# Designing a minibinder for Dirigent protein 17

The target is isoform 2 of Arabidopsis Dirigent protein 17.

Target sequence: MVAVVDDILTVGPEITSEEVGRAQGIFASADQNNFGLLMAFNFVFTKGEFSGSTVSMYGRNPIFSKVREMPIIGGTGAFRFGRGYAQAKTFTFNTTSGNAVVKYNVYIWH

Starting binder: MELYKIFRNNGDDGDGPKVALVLYDDDDGDRPILGLVELPEGYDPNDEDDREAIKEKARKQFGIDDDDDEVDLLPLALFQ

Folding the sequences together gives this model.
């Protein structure tokens, strides 16, 4: 089974933060022994300095690690020929509402 | 740069099929991922009956026929 993601991206962690883009992509369980997801995400910027540009992340998400590092394999616009990595950390999870915030630190050379 | 990805579980824009991670719960301390299970419309993760129905669906989907074996469900938004 493959699942889709289309979530807002913001510059602050508050649920009411203004959108600057979207995280759009897919993931699948592809790791029978090591607890990882296959993830392909595009960070699509729709506002601000990088509006109209994208950053593409493709890799293995080791979901039980506190810090989940995945490579940046490219980008478009301002990030053309970009390379680097992103680190995902769960910032908050509200067990009552089911809302979640994941912080991404994105390091990109371009 | 720092970005935040925000999943709103009660948003009106939940357009894709909802899924949960299925983990095999054994007694050796590891909880391997079995895969993904589709959640029905209106699934409430705080409702025990809803959770148990999906665990049974997951056991059947992954061929777990021992009634003593357990599975766990984790919300996927927690990890991506």
């Amino acid at each position: 089974m493959v699942a889709v993601v289309d979530d807002i991206l913001t510059v602050g962690p508050e649920i009411t933060s203004e959108e600057v883009g979207r995280a759009q992509g897919i993931f699948a369980s592809a790791d029978q022994n090591n607890f990882g997801l296959l993830m392909a995400f595009n960070f699509v910027f729709t506002k601000g300095e990088f509006s109209g540009s994208t950053v593409s992340m493709y890799g293995r998400n080791p979901i039980f690690s506190k810090v989940r590092e995945m490579p940046i394999i490219g980008g478009t616009g301002a990030f053309r020929f970009g390379r680097g990595y992103a680190q995902a950390k769960t910032f908050t999870f509200n067990t009552t509402s089911g809302n979640a915030v994941v912080k991404y630190n994105v390091y990109i050379w371009h | 740069m720092e970005l935040y990805k925000i999943f709103r579980n009660n948003g009106d824009d939940g357009d894709g099929p909802k899924v949960a991670l299925v983990l095999y719960d054994d007694d050796d301390g590891d909880r391997p991922i079995l895969g993904l299970v589709e959640l029905p419309e209106g699934y409430d993760p705080n409702d025990e009956d809803d959770r148990e129905a999906i665990k049974e669906k997951a056991r059947k989907q992954f061929g777990i026929d021992d009634d003593d074996d357990e599975v766990d469900l984790l919300p996927l938004a927690l990890f991506q």

All structures and binding changes here are computer predictions, not laboratory measurements.

## Met1 to Tyr, Glu2 to Leu, Leu3 to Asp, Tyr4 to Lys

Q: In the binder's first strand, Met1 and Leu3 touch target Phe45, Glu2 forms a salt bridge with target Lys103, and Tyr4 meets target Pro13 and Phe91. What does replacing all four do?

A: Predicted binding is reduced, with no reliable pose. Putting charges into hydrophobic sites is a plausible cause, though no substitution is isolated. The start remains the running best until a mutant scores above it.

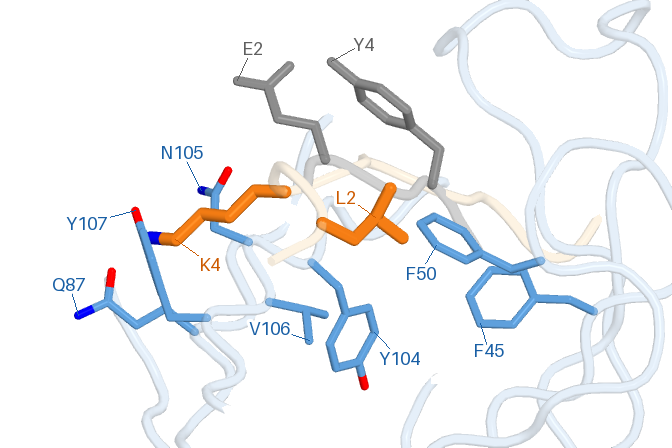
Tyr4 to Lys and Glu2 to Leu, overlaid on the earlier pose near target Tyr104 and Asn105, with old side chains gray, new ones orange and target residues blue. Each close-up shows one of several predicted models, with close polar atoms joined by dashes; the text follows the consensus of the predictions, so the two can differ.

## Pro75 to Lys

Q: Binder loop residue Pro75 rests against target Phe93. How does lysine compare?

A: It scores below the running best and cannot be placed confidently. Proline's rigid, nonpolar ring may suit this aromatic neighbor better than a flexible, charged chain.

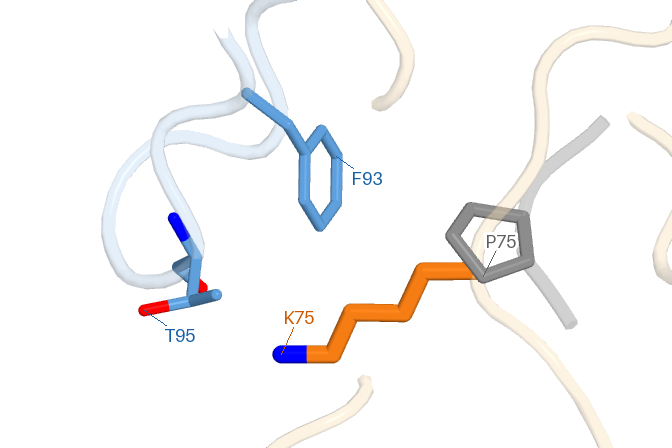
Pro75 to Lys, overlaid on the earlier pose beside target Phe93 and Thr95.

## Leu21 to Phe, Leu76 to Trp

Q: Binder Leu21, in the second strand, grazes target Leu37 and Ile63, while binder loop residue Leu76 contacts target Phe27. What if both become aromatic?

A: The pair is expected to reduce affinity. The pose is uncertain, so crowding by either ring is only a guess.

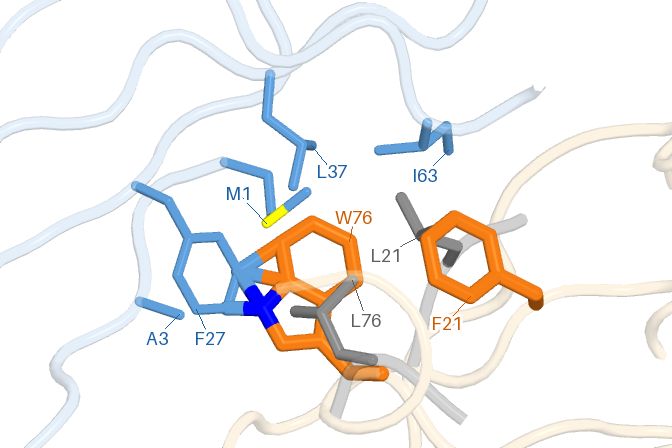
Leu76 to Trp and Leu21 to Phe, with target Phe27, Leu37 and Ile63.

## Phe7 to Leu

Q: Phe7, in the binder's first strand, touches target Asp7 and pairs its backbone with target Ala100. What happens with leucine?

A: Predicted binding is about the same. Leucine keeps the backbone bond and leans on target Ala100 and Val102, while binder Ile6 and Arg8 lose target Ile15. The ring appears dispensable.

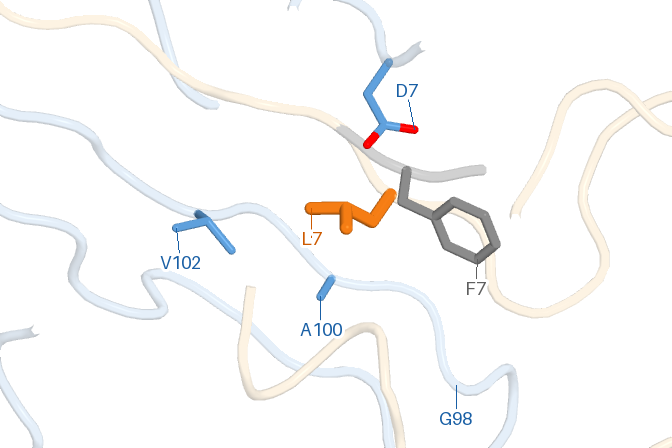
Phe7 to Leu, with target Asp7, Ala100 and Val102.

## Glu2 to Gln

Q: Binder Glu2 makes a salt bridge with target Lys103. What follows from removing its charge?

A: The mutant scores level with the running best. Glutamine still touches target Lys103 and hydrogen-bonds to target Asn105, perhaps offsetting the lost bridge.

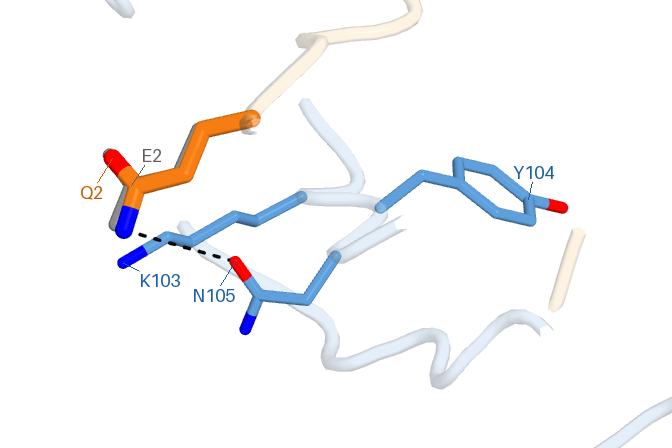
Glu2 to Gln, with target Lys103 and Asn105.

## Met1 to Phe

Q: Binder Met1 sits among target Phe45, Phe79 and Val106. How does another hydrophobic residue fare there?

A: Phenylalanine is expected to reduce affinity, and no dependable pose emerges. The site may need methionine's slim, flexible shape as well as its hydrophobicity.

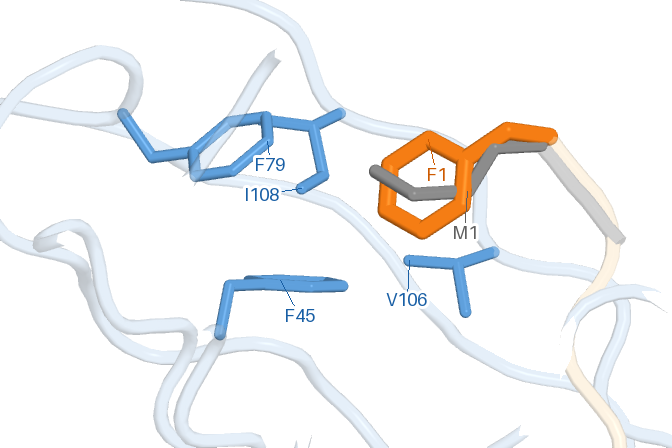
Met1 to Phe, with target Phe45, Phe79 and Val106.

## Glu2 to Arg, Leu36 to Phe

Q: Binder Glu2 pairs with target Lys103, and Leu36, in the binder's third strand, touches target Met1 and Phe27. What do a reversed charge and an added ring do?

A: Predicted binding hardly moves. Arginine lies near the like charge of target Lys103 but hydrogen-bonds to target Asn105. Phenylalanine trades target Phe27 for Ser29, Phe35, Leu37 and Ile63. Gains and losses may cancel.

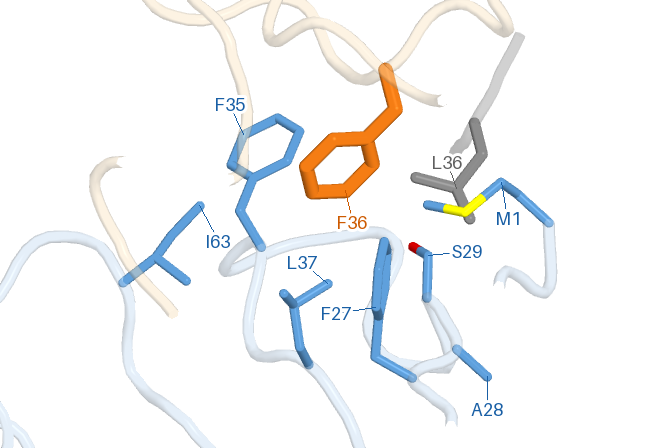
Leu36 to Phe, with target Phe27, Phe35, Leu37 and Ile63.

## Ala77 to Gly, Leu78 to Ile

Q: In the binder's tail, Ala77 brushes target Ala100 and Val102. Binder Leu78 contacts target Phe93 and bonds through its backbone to target Thr90. How does this pair of substitutions score?

A: About even with the running best. These contacts all persist, suggesting that the exact side-chain shapes matter little here.

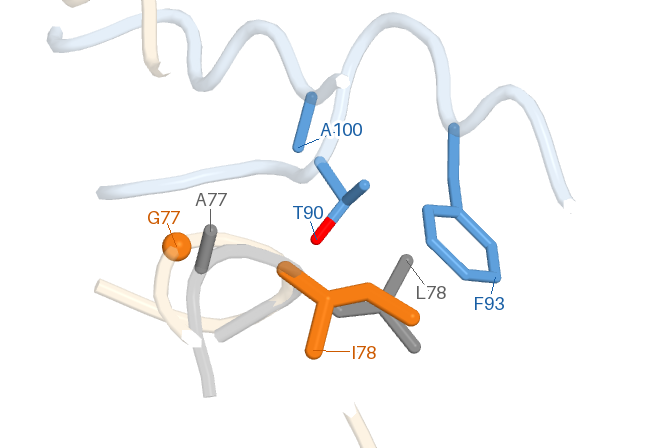
Leu78 to Ile and Ala77 to Gly, with target Thr90, Phe93 and Ala100.

## Lys5 to Met, Val19 to Ile

Q: Binder Lys5, in the first strand, forms a salt bridge with target Asp7 and lies against target Phe41 and Tyr104. Binder Val19, in the second, touches target Ala3 and Phe27. What does changing both do?

A: Expected affinity is essentially unchanged. Methionine loses the bridge but keeps most of the packing, and isoleucine loses target Phe27. Lysine's long hydrocarbon stem may matter more than its charge.

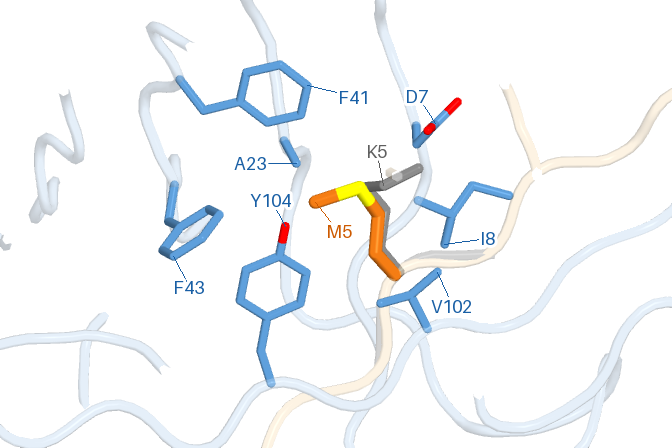
Lys5 to Met, with target Asp7, Phe41 and Tyr104.

## Met1 to Lys, Val19 to Thr, Leu36 to Phe, Leu78 to Ile

Q: Binder Met1 contacts target Phe45 and Phe79, binder Val19 and Leu36 share target Phe27, and binder Leu78 meets target Phe93. How does this combination fare?

A: It scores below the running best, without a trustworthy pose. The substitutions at 36 and 78 appear in earlier neutral mutants, so suspicion falls on the added charge at 1 or polarity at 19.

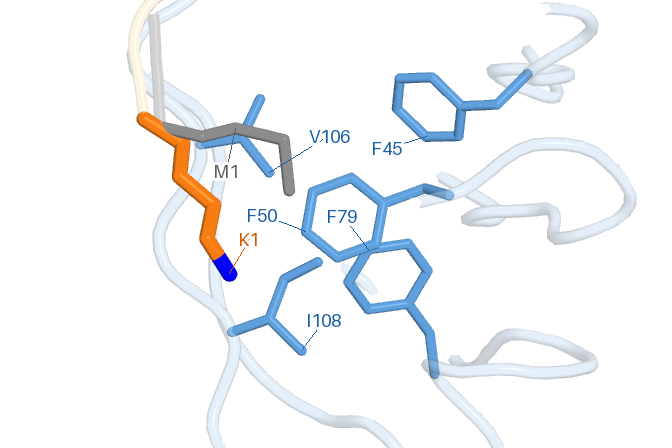
Met1 to Lys, with target Phe45, Phe79 and Val106.

## Met1 to Leu, Ile6 to Tyr

Q: Binder Met1 lies by target Phe45, and binder Ile6, along the same strand, contacts target Ile8, Thr10, Ile15 and Val101. What is the effect of replacing both?

A: Predicted binding is reduced and the placement is unresolved. Leucine's branching or tyrosine's bulk could disturb the strand's fit.

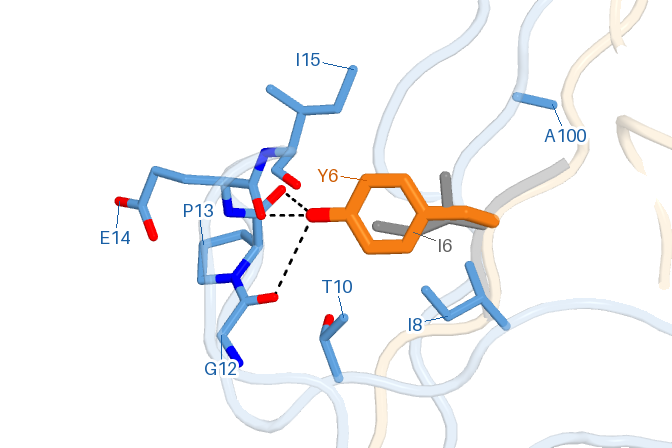
Ile6 to Tyr, with target Ile8, Thr10 and Ile15.

## Glu38 to Asn

Q: Glu38, in the binder's third strand, only skims the target's Met1. What does a shorter, neutral residue do?

A: Predicted binding holds steady. Asparagine makes similarly faint contact, so this position probably contributes little.

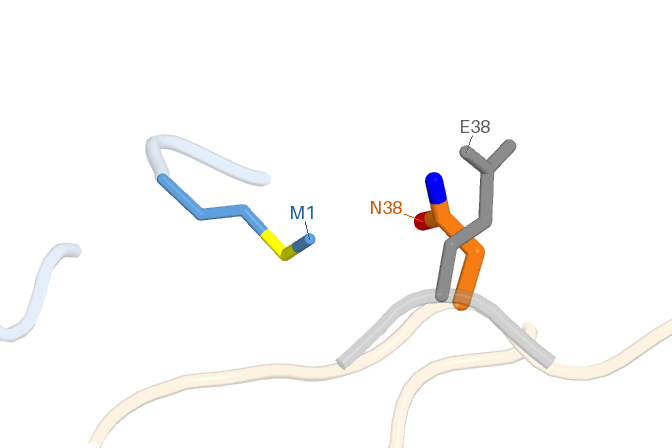
Glu38 to Asn, with target Met1.

## Phe7 to Tyr

Q: Binder Phe7 lies against target Asp7. What comes of adding a hydroxyl?

A: The mutant scores alongside the running best. That contact and the backbone bond to target Ala100 remain. As with leucine, backbone pairing seems more important than side-chain identity.

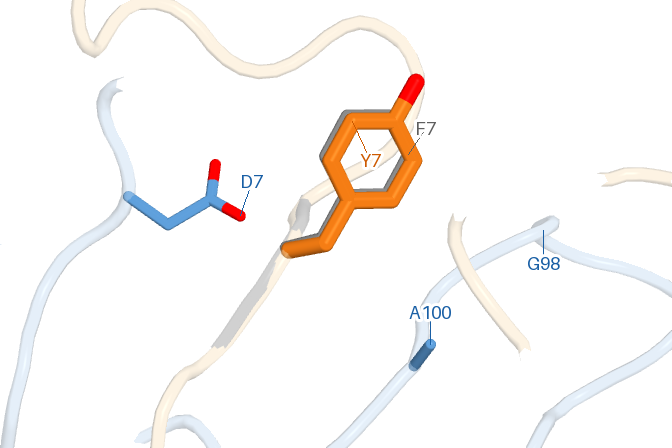
Phe7 to Tyr, with target Asp7, Gly98 and Ala100.

## Asn10 to Asp, Ala20 to Thr, Pro32 to His, Ile33 to Pro

Q: Binder Ile33, in the third strand, contacts target Phe35 and Ile63. Binder Asn10 and Pro32 only graze the target, and binder Ala20 has no lasting contact. What happens when all four change?

A: No real shift in affinity is expected. Binder Pro33 touches target Phe35 and Phe64, while the other three make no stable contact, which may explain the tolerance.

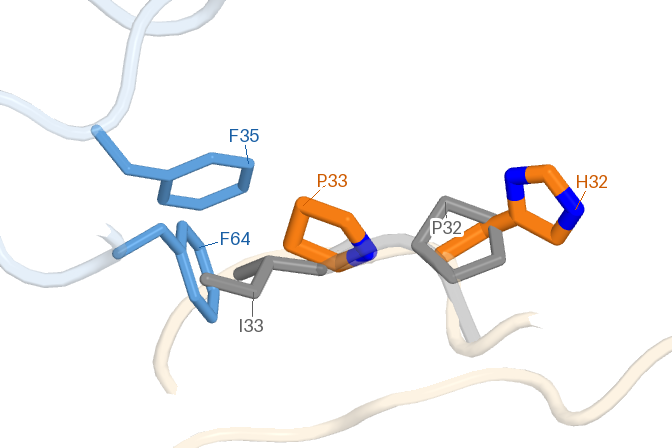
Ile33 to Pro and Pro32 to His near target Phe35 and Phe64, with the old binder overlaid on the new pose.

## Lys5 to Arg, Arg8 to Trp

Q: Binder Lys5 pairs with target Asp7, and binder loop residue Arg8 touches target Ile15. How do bulkier replacements fare?

A: Together they are expected to reduce affinity, and the pose is unclear. Arginine's broad tip may not fit where lysine and methionine do, but tryptophan could equally be responsible.

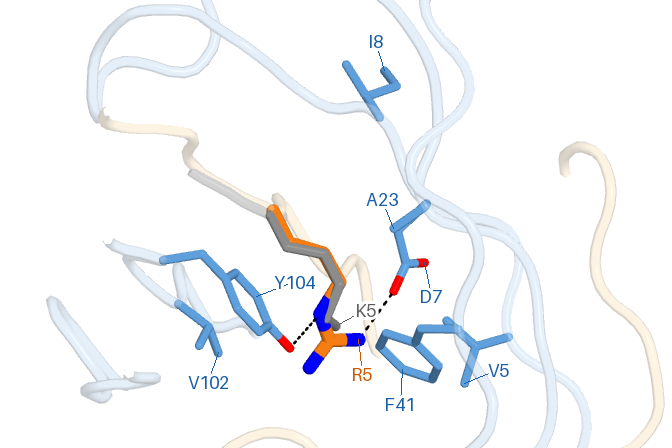
Lys5 to Arg, with target Asp7, Phe41 and Tyr104.

## Leu76 to Phe

Q: Binder Leu76 rests on target Phe27. What does phenylalanine do here?

A: Predicted binding is much the same. The ring also reaches target Leu37, but binder Gln80 loses target Phe41 and binder Lys5 loses target Leu9, possibly an even trade.

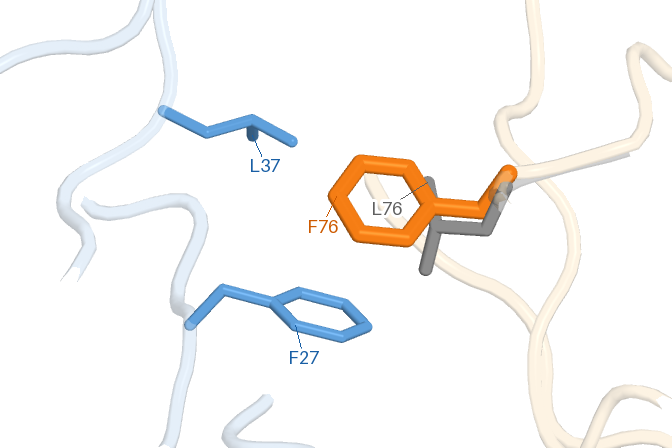
Leu76 to Phe, with target Phe27 and Leu37.

## Ile33 to Pro, Leu78 to Gln

Q: Binder Ile33 contacts target Phe35 and Ile63, and binder Leu78 meets target Thr90 and Phe93. What results from proline and glutamine together?

A: Predicted binding is improved, and this mutant becomes the running best. Proline keeps target Phe35 but loses Ile63, glutamine preserves leucine's contacts, and binder Leu36 gains target Ser29. These small shifts do not explain the gain, and neither substitution can take sole credit.

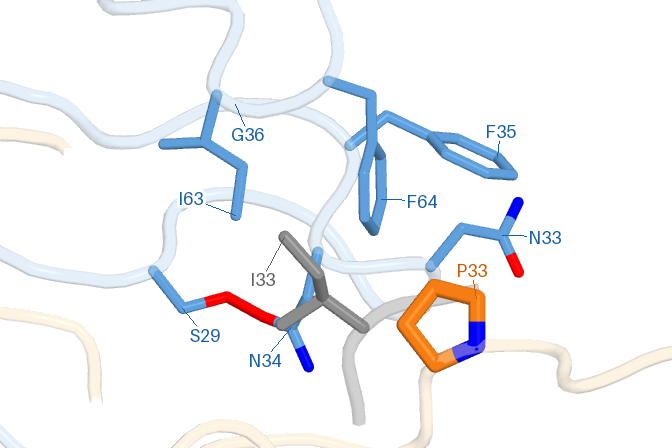
Ile33 to Pro, with target Ser29, Phe35 and Ile63.

## Leu23 to Val, Pro32 to Lys, Leu76 to Pro, Gln80 to Asn

Q: In the running best, strand residues Leu23 and Pro32 lack stable target contacts. Binder Leu76 touches target Phe27 and Leu37, and binder Gln80 touches target Phe27, Met39 and Phe41. How does this mutant compare?

A: It scores above the running best, and all four substitutions are carried forward. Valine reaches target Phe35, lysine brushes it, and proline retains target Phe27. Asparagine keeps target Met39 and Phe41, plus a backbone hydrogen bond to target Tyr104. A stiffer tail or the added packing might help, but the effects cannot be separated.

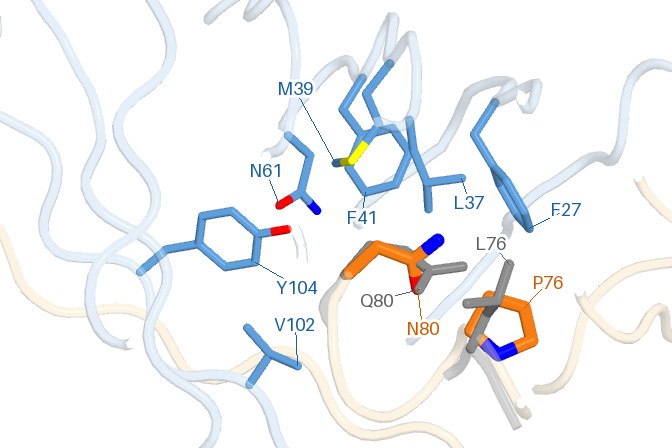
Gln80 to Asn and Leu76 to Pro, with target Phe27, Met39, Phe41 and Tyr104.

## Asn9 to Pro

Q: Binder Asn9, in the loop after the first strand, hydrogen-bonds with target Ser97 and Asn99 and touches target Gly98. What does proline do?

A: It is expected to enhance affinity and joins the running best. The hydrogen bonds disappear, contact with target Gly98 stays, and binder Arg8 gains target Asn99. Proline may hold the loop in a shape that suits the target, outweighing the lost bonds.

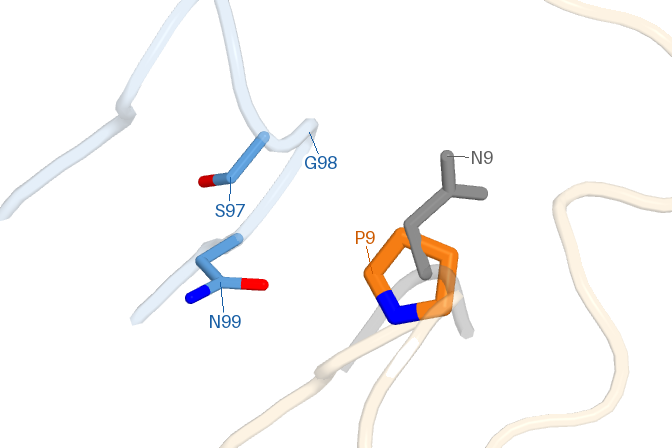
Asn9 to Pro, with target Ser97, Gly98 and Asn99.

## What this target wants from a binder

The overall best design scores far above the start and has a confidently predicted interface. It carries Asn9 to Pro, Leu23 to Val, Pro32 to Lys, Ile33 to Pro, Leu76 to Pro, Leu78 to Gln and Gln80 to Asn.

Final binder: MELYKIFRPNGDDGDGPKVALVVYDDDDGDRKPLGLVELPEGYDPNDEDDREAIKEKARKQFGIDDDDDEVDLLPPAQFN

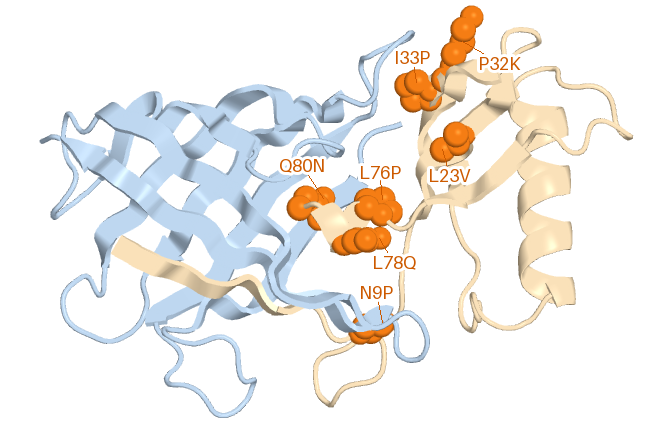
The final complex, with the target pale blue, the binder pale orange and side chains that differ from the start as orange spheres.

The predictions favor a binder whose residues 1 to 7 form a strand paired with the target's backbone on both sides. They support keeping methionine at 1, hydrophobic Leu3, Tyr4 and Ile6, and a long, slender side chain at 5. Binder positions 2 and 7 are more permissive, and neither salt bridge appears essential.

Beyond that strand, the predictions favor proline at binder positions 9 and 75. As parts of combinations, they also favor compact binder Val23 and Pro33 against target Phe35, and a tail bearing Pro76, Gln78 and Asn80 against target Phe27, Phe93 and Phe41, respectively.

The clearest substitutions to avoid are Met1 to Phe and Pro75 to Lys. Combined mutants also caution against charging the first strand's hydrophobic positions or adding bulk at several contacts at once.